Scientist: The target is competence damage-inducible protein A from Actinomycetes: MDENRRREYRVTDESQRAEELAEVALRQGITIAVAESLTSGKLSAALGAAGDSAEWFRGGIVSYSAQVKHRLLDVPDVPVVSATAAAAMAAGARRLLEADVAVAVTGVGGPDPQDGEPAGSVWFGVVSGDGELTRHHVFDGEPVEVLEQTVDRAVELLLEVVRGDAAQ

The starting antibody Fv, numbered sequentially along each chain, is: VH: EVQLVQSGAEVKKPGESLKISCKGSGYNLRKVDIGWVRQMPGKGLEWMGIIRIYLSLIRYSPSFQGQVTISADKSITTAYLQWSSLKASDTAMYYCARLIYEDGTIIIHWGQGTLVTVSS VL: DIVMTQTPLSSPVTLGQPASISCRSSQSLQFKVIHTFLYWLQQRPGQPPRLLIYEASNRSSGVPDRFSGSGAGTDFTLKISRVEAEDVGVYYCMQIWMNQGTFGGGTKVEIK

A model of the two together, with the target as the first chain:
Amino acid sequence: MDENRRREYRVTDESQRAEELAEVALRQGITIAVAESLTSGKLSAALGAAGDSAEWFRGGIVSYSAQVKHRLLDVPDVPVVSATAAAAMAAGARRLLEADVAVAVTGVGGPDPQDGEPAGSVWFGVVSGDGELTRHHVFDGEPVEVLEQTVDRAVELLLEVVRGDAAQ
Amino acid sequence: EVQLVQSGAEVKKPGESLKISCKGSGYNLRKVDIGWVRQMPGKGLEWMGIIRIYLSLIRYSPSFQGQVTISADKSITTAYLQWSSLKASDTAMYYCARLIYEDGTIIIHWGQGTLVTVSS
Amino acid sequence: DIVMTQTPLSSPVTLGQPASISCRSSQSLQFKVIHTFLYWLQQRPGQPPRLLIYEASNRSSGVPDRFSGSGAGTDFTLKISRVEAEDVGVYYCMQIWMNQGTFGGGTKVEIK
Repeated sequence: MDENRRREYRVTDESQRAEELAEVALRQGITIAVAESLTSGKLSAALGAAGDSAEWFRGGIVSYSAQVKHRLLDVPDVPVVSATAAAAMAAGARRLLEADVAVAVTGVGGPDPQDGEPAGSVWFGVVSGDGELTRHHVFDGEPVEVLEQTVDRAVELLLEVVRGDAAQ
Repeated sequence: EVQLVQSGAEVKKPGESLKISCKGSGYNLRKVDIGWVRQMPGKGLEWMGIIRIYLSLIRYSPSFQGQVTISADKSITTAYLQWSSLKASDTAMYYCARLIYEDGTIIIHWGQGTLVTVSS
Repeated sequence: DIVMTQTPLSSPVTLGQPASISCRSSQSLQFKVIHTFLYWLQQRPGQPPRLLIYEASNRSSGVPDRFSGSGAGTDFTLKISRVEAEDVGVYYCMQIWMNQGTFGGGTKVEIK
């Protein structure tokens, strides 16, 4: 697949999923926040670009360094690429941004492994009033592809949660 | 057809507590919200609030915030409307409504109503 | 709170003649992702409410085509092209933006 078709395809998919999220959030009166690390604001940008985002998207926190995760999001002294860290990041964003639901992503973009985790290893956390869930995936590809897949999977996970389709 | 079945009519005195119910069937609880609506005798409809059970999301109308409690038991697909201390002004018909979001639209199903009479 | 203002409060109508009900919201119900957060309900005497029109202009299942809704932004209209005896009741406009619903004051349609 050539680079232009791949870029065009990715933009279309993310835009469609983010627009679906906006529609659900607006109809159901749900506000959403994000906490990011490896994605460096890409997840926030995807949500912010969706329709009427000022009405449902509370914003995002890019906690790139471990110290920011600890001080701002109250992440405990655990590996930053872990289920516990992802859940804490989401809880911190939900609390600080006063959102109904928050998603967090933390992982290894690559090319080198980090803290015993292979390149492409990403943890997701989602926190709502009903509790928390975490997911783990090891994505294939170059660092940029890992980031793109992470954003796409985070939006998909948010959709599952707000639609009531996520299994615990 | 899917129905919402509300608990029966109540006759109460001021100061007593009350919990009325709205039980649904045939729907995935993760995809429905339950709203509560008051209609005082001879008056129009008033929105009281809504609960989304699987997100523990409850939104009250400002005039009902702190006046009633909306809750649910997801194990039996039942929503509740509750007063800790009834007033004569709580005399009204209370409807529950199930809002179902699918395919870009809202389907609204109404319960039959629960008449609450509060008098000394 | 979004205030919904309905006129008239009462609409006595000769059988077979049209009726028109107006609803105005205190802020726009039009959003980029969806068209309108405006709904019309019918409440016949002694019955619970029934959804007639969703998203300003779409008839709910089983609603006769003599009922039509129109409008956008803050101004909306429900029309009954030929009022029948079964149309007697109170009609409400409703919005549920961000889980904060409100109703108009109601319009009583009756045969004169």

Colleague: All structures and binding effects here are predicted, not measured, and may be mistaken.

Scientist: What happens with VH Y54→N / VL W97→Y?

Colleague: VH Y54, in CDR-H2, grazes target D130, while VL W97, in CDR-L3, rests against target L26 and E55. The predicted effect is positive, and this candidate becomes the reference for further substitutions. The asparagine hydrogen-bonds to the target's V161 backbone and the tyrosine to its E55, while VL M98 gains a backbone bond to target L26. These polar contacts probably help, though neither substitution can be credited alone.

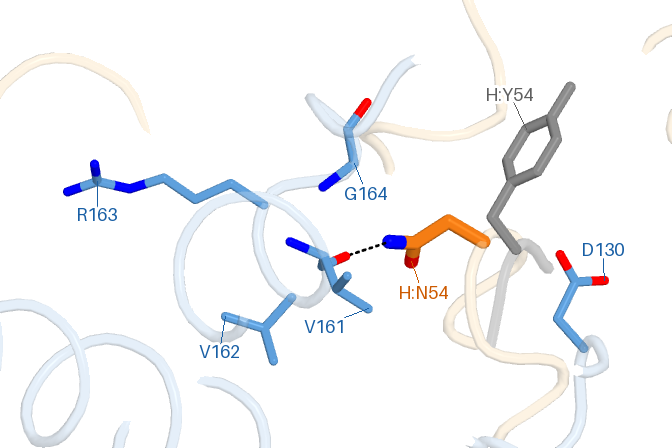
VH Y54→N near target D130 and V161–G164, with the old side chain gray, the new one orange and target residues blue. Here and below, any dashes link polar atoms that lie close in one sampled model; some don't hold up in repeat predictions, and the text doesn't count them.

Scientist: And VH K31→S / VH R52→W?

Colleague: VH K31, in CDR-H1, forms a salt bridge with target D165. VH R52, in CDR-H2, hydrogen-bonds to the target's Q28 and V162 backbone. The pair underperforms in silico. Both new residues bond to target Q28, which apparently cannot make up for the lost salt bridge and backbone bond.

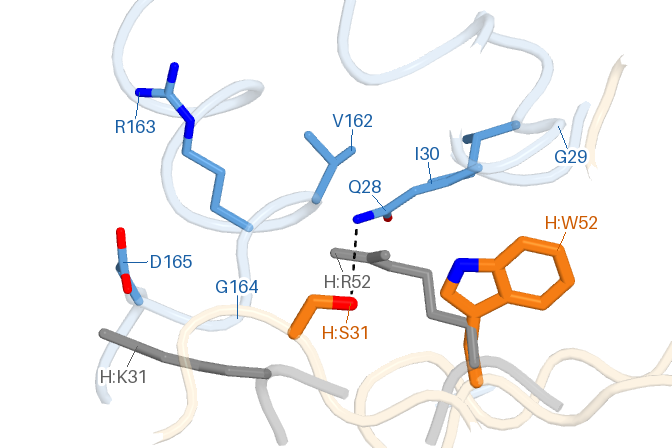
VH K31→S / VH R52→W with target Q28–I30 and V162–D165.

Scientist: What about VL N99→G?

Colleague: This CDR-L3 asparagine lies against target Q28 and bonds to its backbone. Predicted affinity is about the same, so the reference stays. Glycine only brushes target G29, suggesting that the asparagine's contacts bring little net benefit.

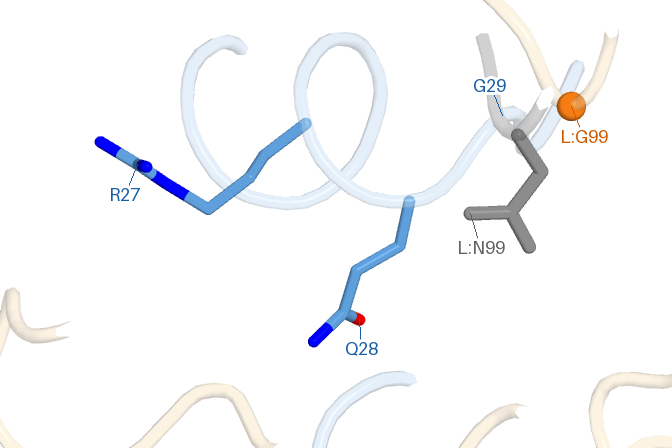
VL N99→G beside target R27, Q28 and G29.

Scientist: How does VH R52→N fare?

Colleague: It removes the arginine that reaches target Q28 and V162. The result is a predicted gain and a new reference. Asparagine hardly meets the target, but VH D33 now hydrogen-bonds to target Q28, and VH N54 to the target's V162 backbone. A smaller residue may let these neighbors settle in, as bulky arginine or tryptophan might not.

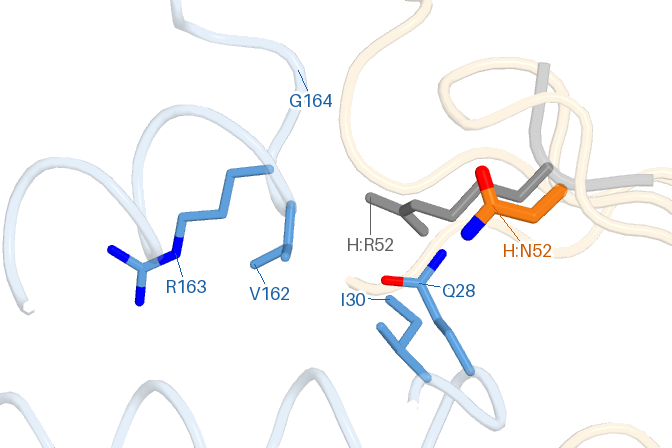
VH R52→N near target Q28, I30 and V162.

Scientist: Suppose we make VH N54→S.

Colleague: That asparagine bonds to the target backbone at both V161 and V162. The substitution is expected to reduce affinity. Serine keeps only glancing contacts, probably because its short hydroxyl side chain lacks the reach of an amide that can donate two hydrogen bonds.

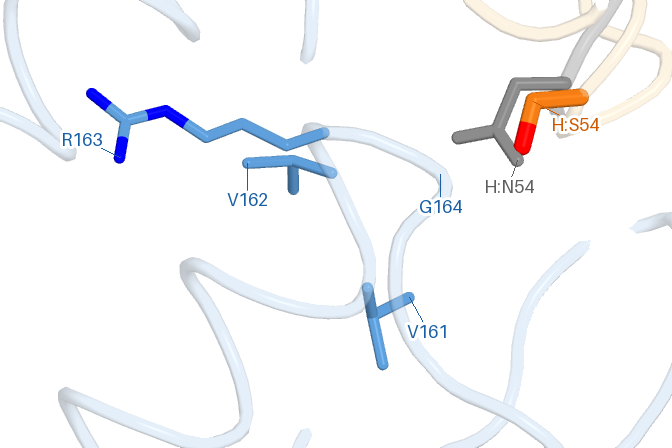
VH N54→S beside target V161–G164.

Scientist: What of VH D33→I / VH Y101→L / VL I34→E?

Colleague: VH D33, in CDR-H1, bonds to target Q28. VH Y101, in CDR-H3, covers target R27 and Q28, and VL I34, in CDR-L1, touches target E23 and R27. Together they give a predicted loss. Isoleucine touches target Q28 without the bond, leucine loses target R27, and glutamate finds no stable partner. Any of these could contribute.

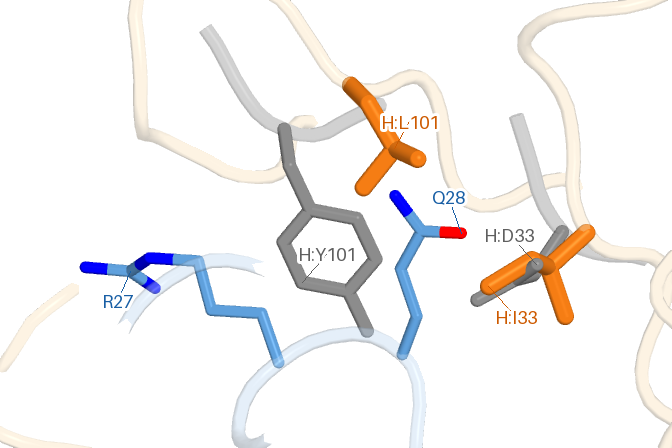
VH D33→I / VH Y101→L with target R27 and Q28.

Scientist: What does VH G104→I do?

Colleague: This CDR-H3 glycine skims target E23 and R27. The predicted effect is neutral, and glycine is kept. Although VH K31 gains a bond to the target's R163 backbone, isoleucine merely grazes target R27, so its bulk seems to bury little extra surface.

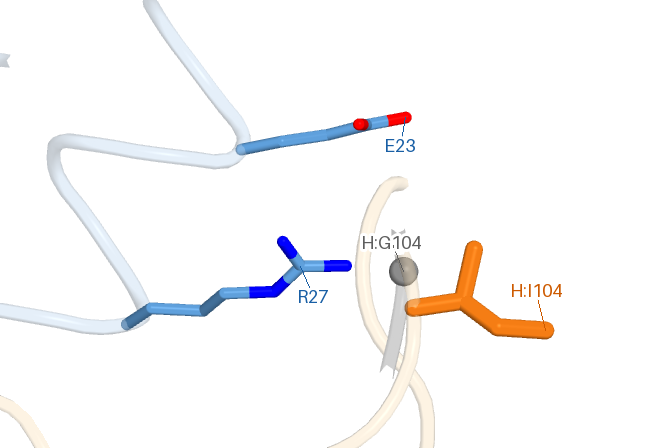
VH G104→I near target E23 and R27.

Scientist: And pairing VH Y101→L / VL N99→G?

Colleague: The tyrosine lies over target R27 and Q28, and the asparagine bonds to the latter's backbone. The predicted effect is negative. Both replacements make only light contact, and VL K32 lets go of target D52. Losing the aromatic ring is the likelier cause, since the glycine alone is neutral, albeit in an earlier reference.

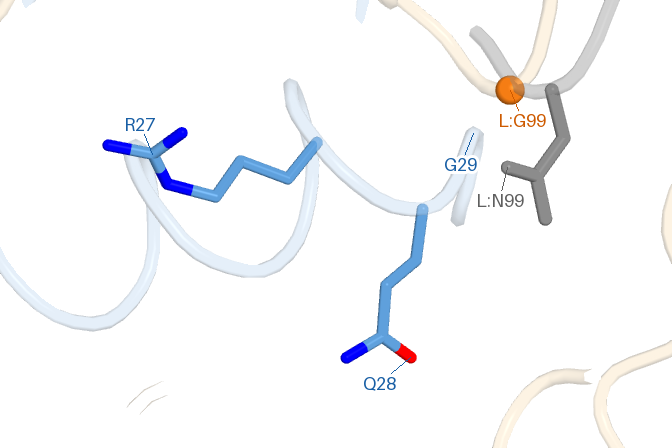
VL N99→G with target R27–G29.

Scientist: How about VH I53→P / VL F31→R / VL N99→G?

Colleague: VH I53, in CDR-H2, has no lasting target contact. VL F31, in CDR-L1, sits against target D52 and E55, and VL N99 still bonds to target Q28. This candidate outperforms in silico, and all three substitutions enter the reference. Arginine leans on target L26, proline brushes target D130, and glycine skims target L26–G29. Hydrogen bonds appear from VL Y39 to target R27 and from VH K31 to the target's R163 backbone, though some other contacts go. Proline restricts a backbone and glycine frees it, so the loops may seat differently, but the contributions cannot be separated.

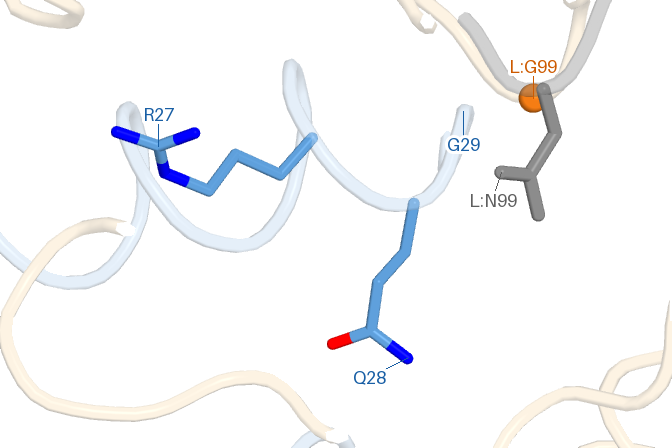
VL N99→G alongside target R27, Q28 and G29.

Scientist: What follows from VH L57→V / VL V33→D?

Colleague: VH L57, in CDR-H2, contacts target I30 and D100. VL V33, in CDR-L1, nestles among target A22, E23, L26 and G51, with a backbone bond to target D52. These substitutions are expected to reduce affinity. The shorter valine loses target I30, and aspartate makes no steady contact. A negative charge probably suits this partly greasy, acid-flanked patch poorly, though either change could matter.

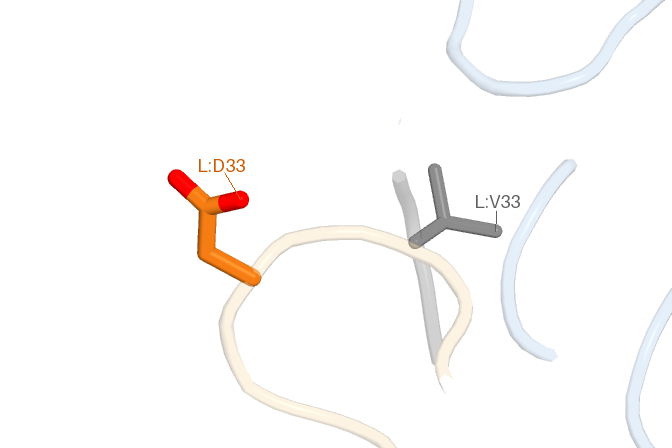
VL V33→D, with the old binder laid onto the new pose and no target residue close enough to draw.

Scientist: And VH L57→W / VL I34→V / VL Y97→N?

Colleague: The leucine touches target I30 and D100, the isoleucine now target L26 and R27, and the tyrosine target L26. This is a predicted loss. Tryptophan spreads over more of the target, but both VL positions leave target L26, and hydrogen bonds to target Q28 and R27 disappear. Those losses may outweigh the added surface.

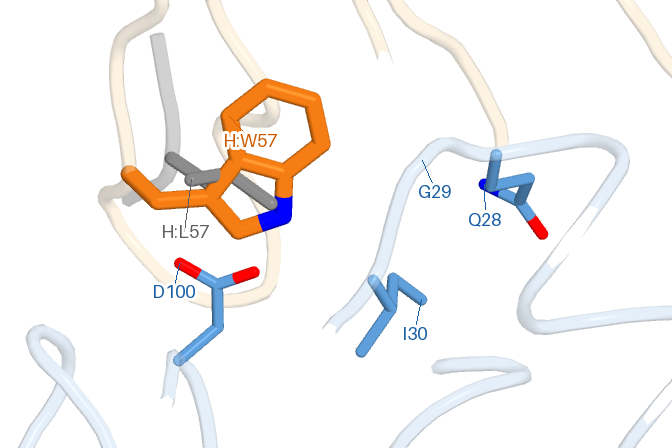
VH L57→W with target Q28–I30 and D100.

Scientist: What happens with VH N54→D / VH L57→F / VH R59→D?

Colleague: All lie in CDR-H2. The asparagine bonds to target V161 and V162, and the leucine touches target I30 and D100. The arginine pairs with target D100 and bonds to the target's G29 backbone. The predicted loss is large. No reliable pose emerges, so the new contacts are unknown. Plausibly, aspartate cannot donate the asparagine's hydrogen bonds, and VH D59 repels target D100.

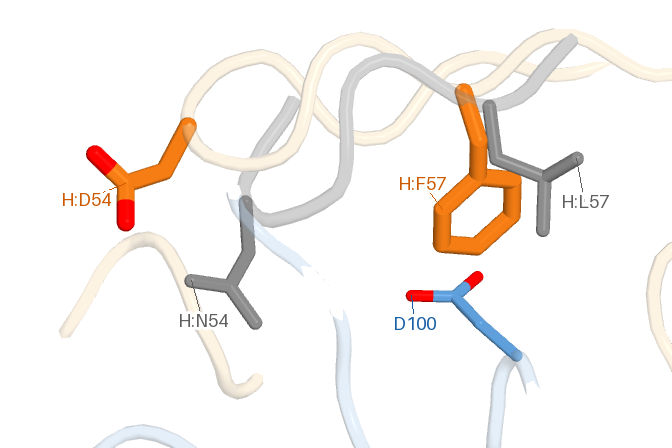
VH N54→D / VH L57→F and target D100, with the old binder laid onto the new pose.

Scientist: What about VL I34→D alone?

Colleague: The isoleucine rests on target L26 and R27. The candidate underperforms in silico. Aspartate holds no steady contact, like glutamate earlier. Despite the target arginine nearby, this position seems to need nonpolar packing more than an opposite charge.

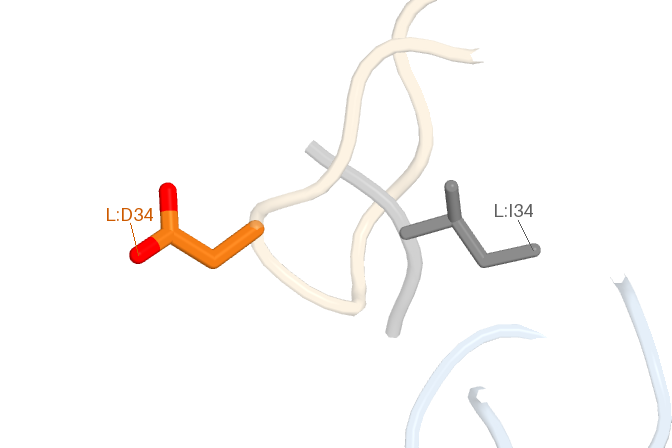
VL I34→D, with the old binder overlaid on the new pose and no target residue near enough to show.

Scientist: How does VH D33→S / VH N54→F / VH T105→V compare?

Colleague: The aspartate bonds to target Q28 and the asparagine to target V161 and V162, while the CDR-H3 threonine grazes target R27. The predicted effect is strongly negative. Serine scarcely reaches target Q28, phenylalanine touches target V161 without bonding, and valine has no stable contact. The salt bridge from VH R30 to target D130 also goes. The combined loss of polar contacts is the likely cause.

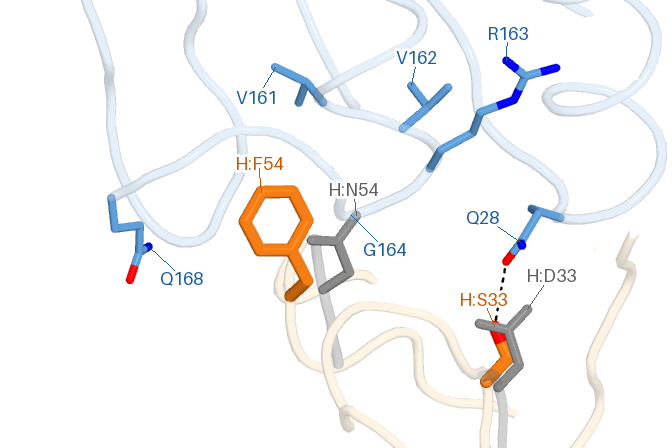
VH D33→S / VH N54→F near target Q28 and V161–G164.

Scientist: And VL K32→N?

Colleague: This CDR-L1 lysine lies along target G51 and D52, with a backbone bond to the latter. Replacing it is expected to reduce affinity. Asparagine only brushes target D52, and VL V33 loses its backbone bond there too. The long side chain may help hold the loop in place.

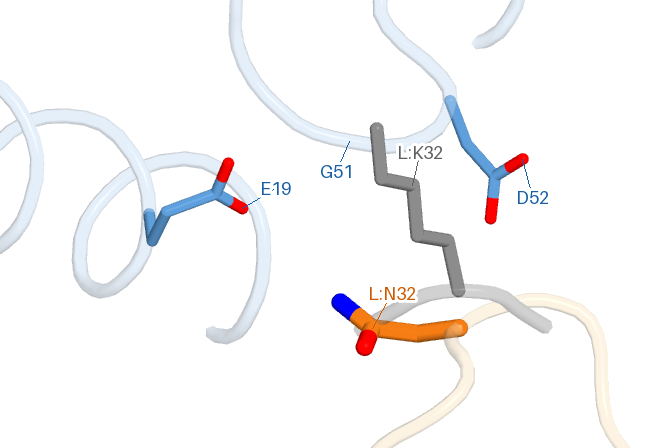
VL K32→N near target E19, G51 and D52.

Scientist: What comes of VH R30→W / VL R31→Y / VL K32→S?

Colleague: VH R30, in CDR-H1, pairs with target D130, VL R31 leans on target L26, and VL K32 holds target G51 and D52. There is a large predicted loss. Tyrosine covers target E23, L26 and G51, but tryptophan forfeits the salt bridge and serine disengages. Weakening both chains' contacts at once may explain the size.

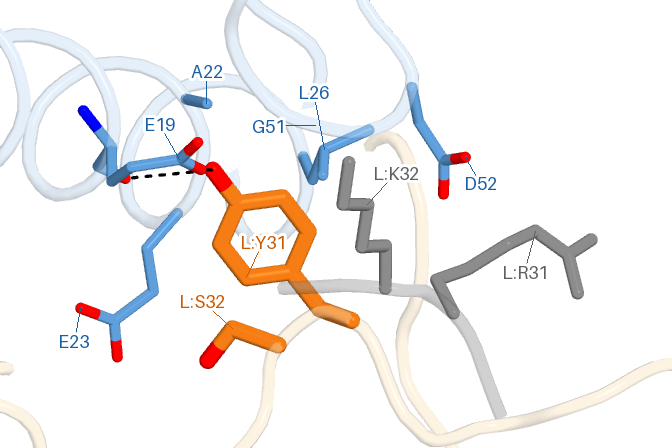
VL R31→Y / VL K32→S with target E23, L26, G51 and D52.

Scientist: And VH R30→F / VH I106→L / VL G99→D?

Colleague: The arginine pairs with target D130, the CDR-H3 isoleucine brushes target R27, and the glycine skims target L26–G29. Predicted affinity is essentially unchanged, so the reference stands. Neither new VH residue keeps steady contact, while aspartate touches target Q28 and forms a backbone bond with target R27. VL R31 also gains a salt bridge to target E55, so gains and losses may cancel.

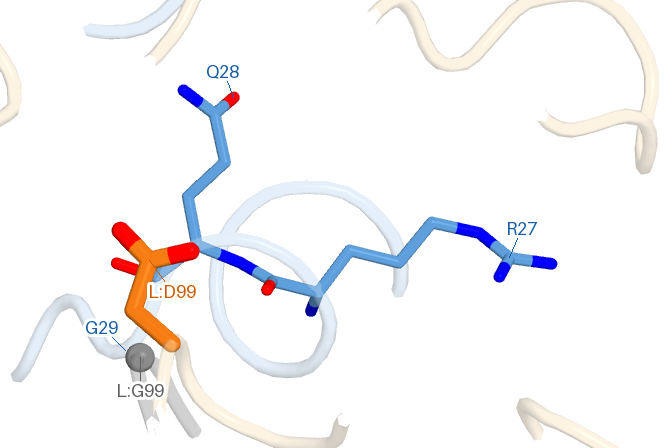
VL G99→D beside target R27–G29.

Scientist: Which design is best overall?

Colleague: The one carrying VH R52→N / VH I53→P / VH Y54→N / VL F31→R / VL W97→Y / VL N99→G, a large predicted gain over the start: VH: EVQLVQSGAEVKKPGESLKISCKGSGYNLRKVDIGWVRQMPGKGLEWMGIINPNLSLIRYSPSFQGQVTISADKSITTAYLQWSSLKASDTAMYYCARLIYEDGTIIIHWGQGTLVTVSS VL: DIVMTQTPLSSPVTLGQPASISCRSSQSLQRKVIHTFLYWLQQRPGQPPRLLIYEASNRSSGVPDRFSGSGAGTDFTLKISRVEAEDVGVYYCMQIYMGQGTFGGGTKVEIK

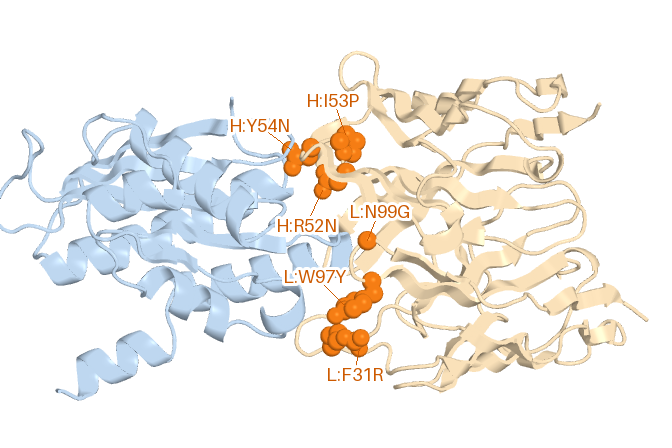
The final complex, with the target pale blue, the binder pale orange and side chains that differ from the start as orange spheres.

Scientist: So what does this target want from a binder?

Colleague: On VH, the predictions favor an amide at 54 to bond with the target's V161 and V162 backbone, and a compact neighbor at 52. With less direct evidence, they favor aspartate at VH 33 for target Q28, leucine at VH 57 for target I30, and an aromatic ring at VH 101. Basic VH K31 and VH R59 complement target D165 and D100.

On VL, they favor lysine at 32 beside target D52, and nonpolar side chains at 33 and 34 around target L26, supported by VL Y97. VL 99 and VH 104 appear more tolerant. They argue against acids at VL 33 or 34, shortening VL K32, and trading the VH hydrogen bonds for bulk.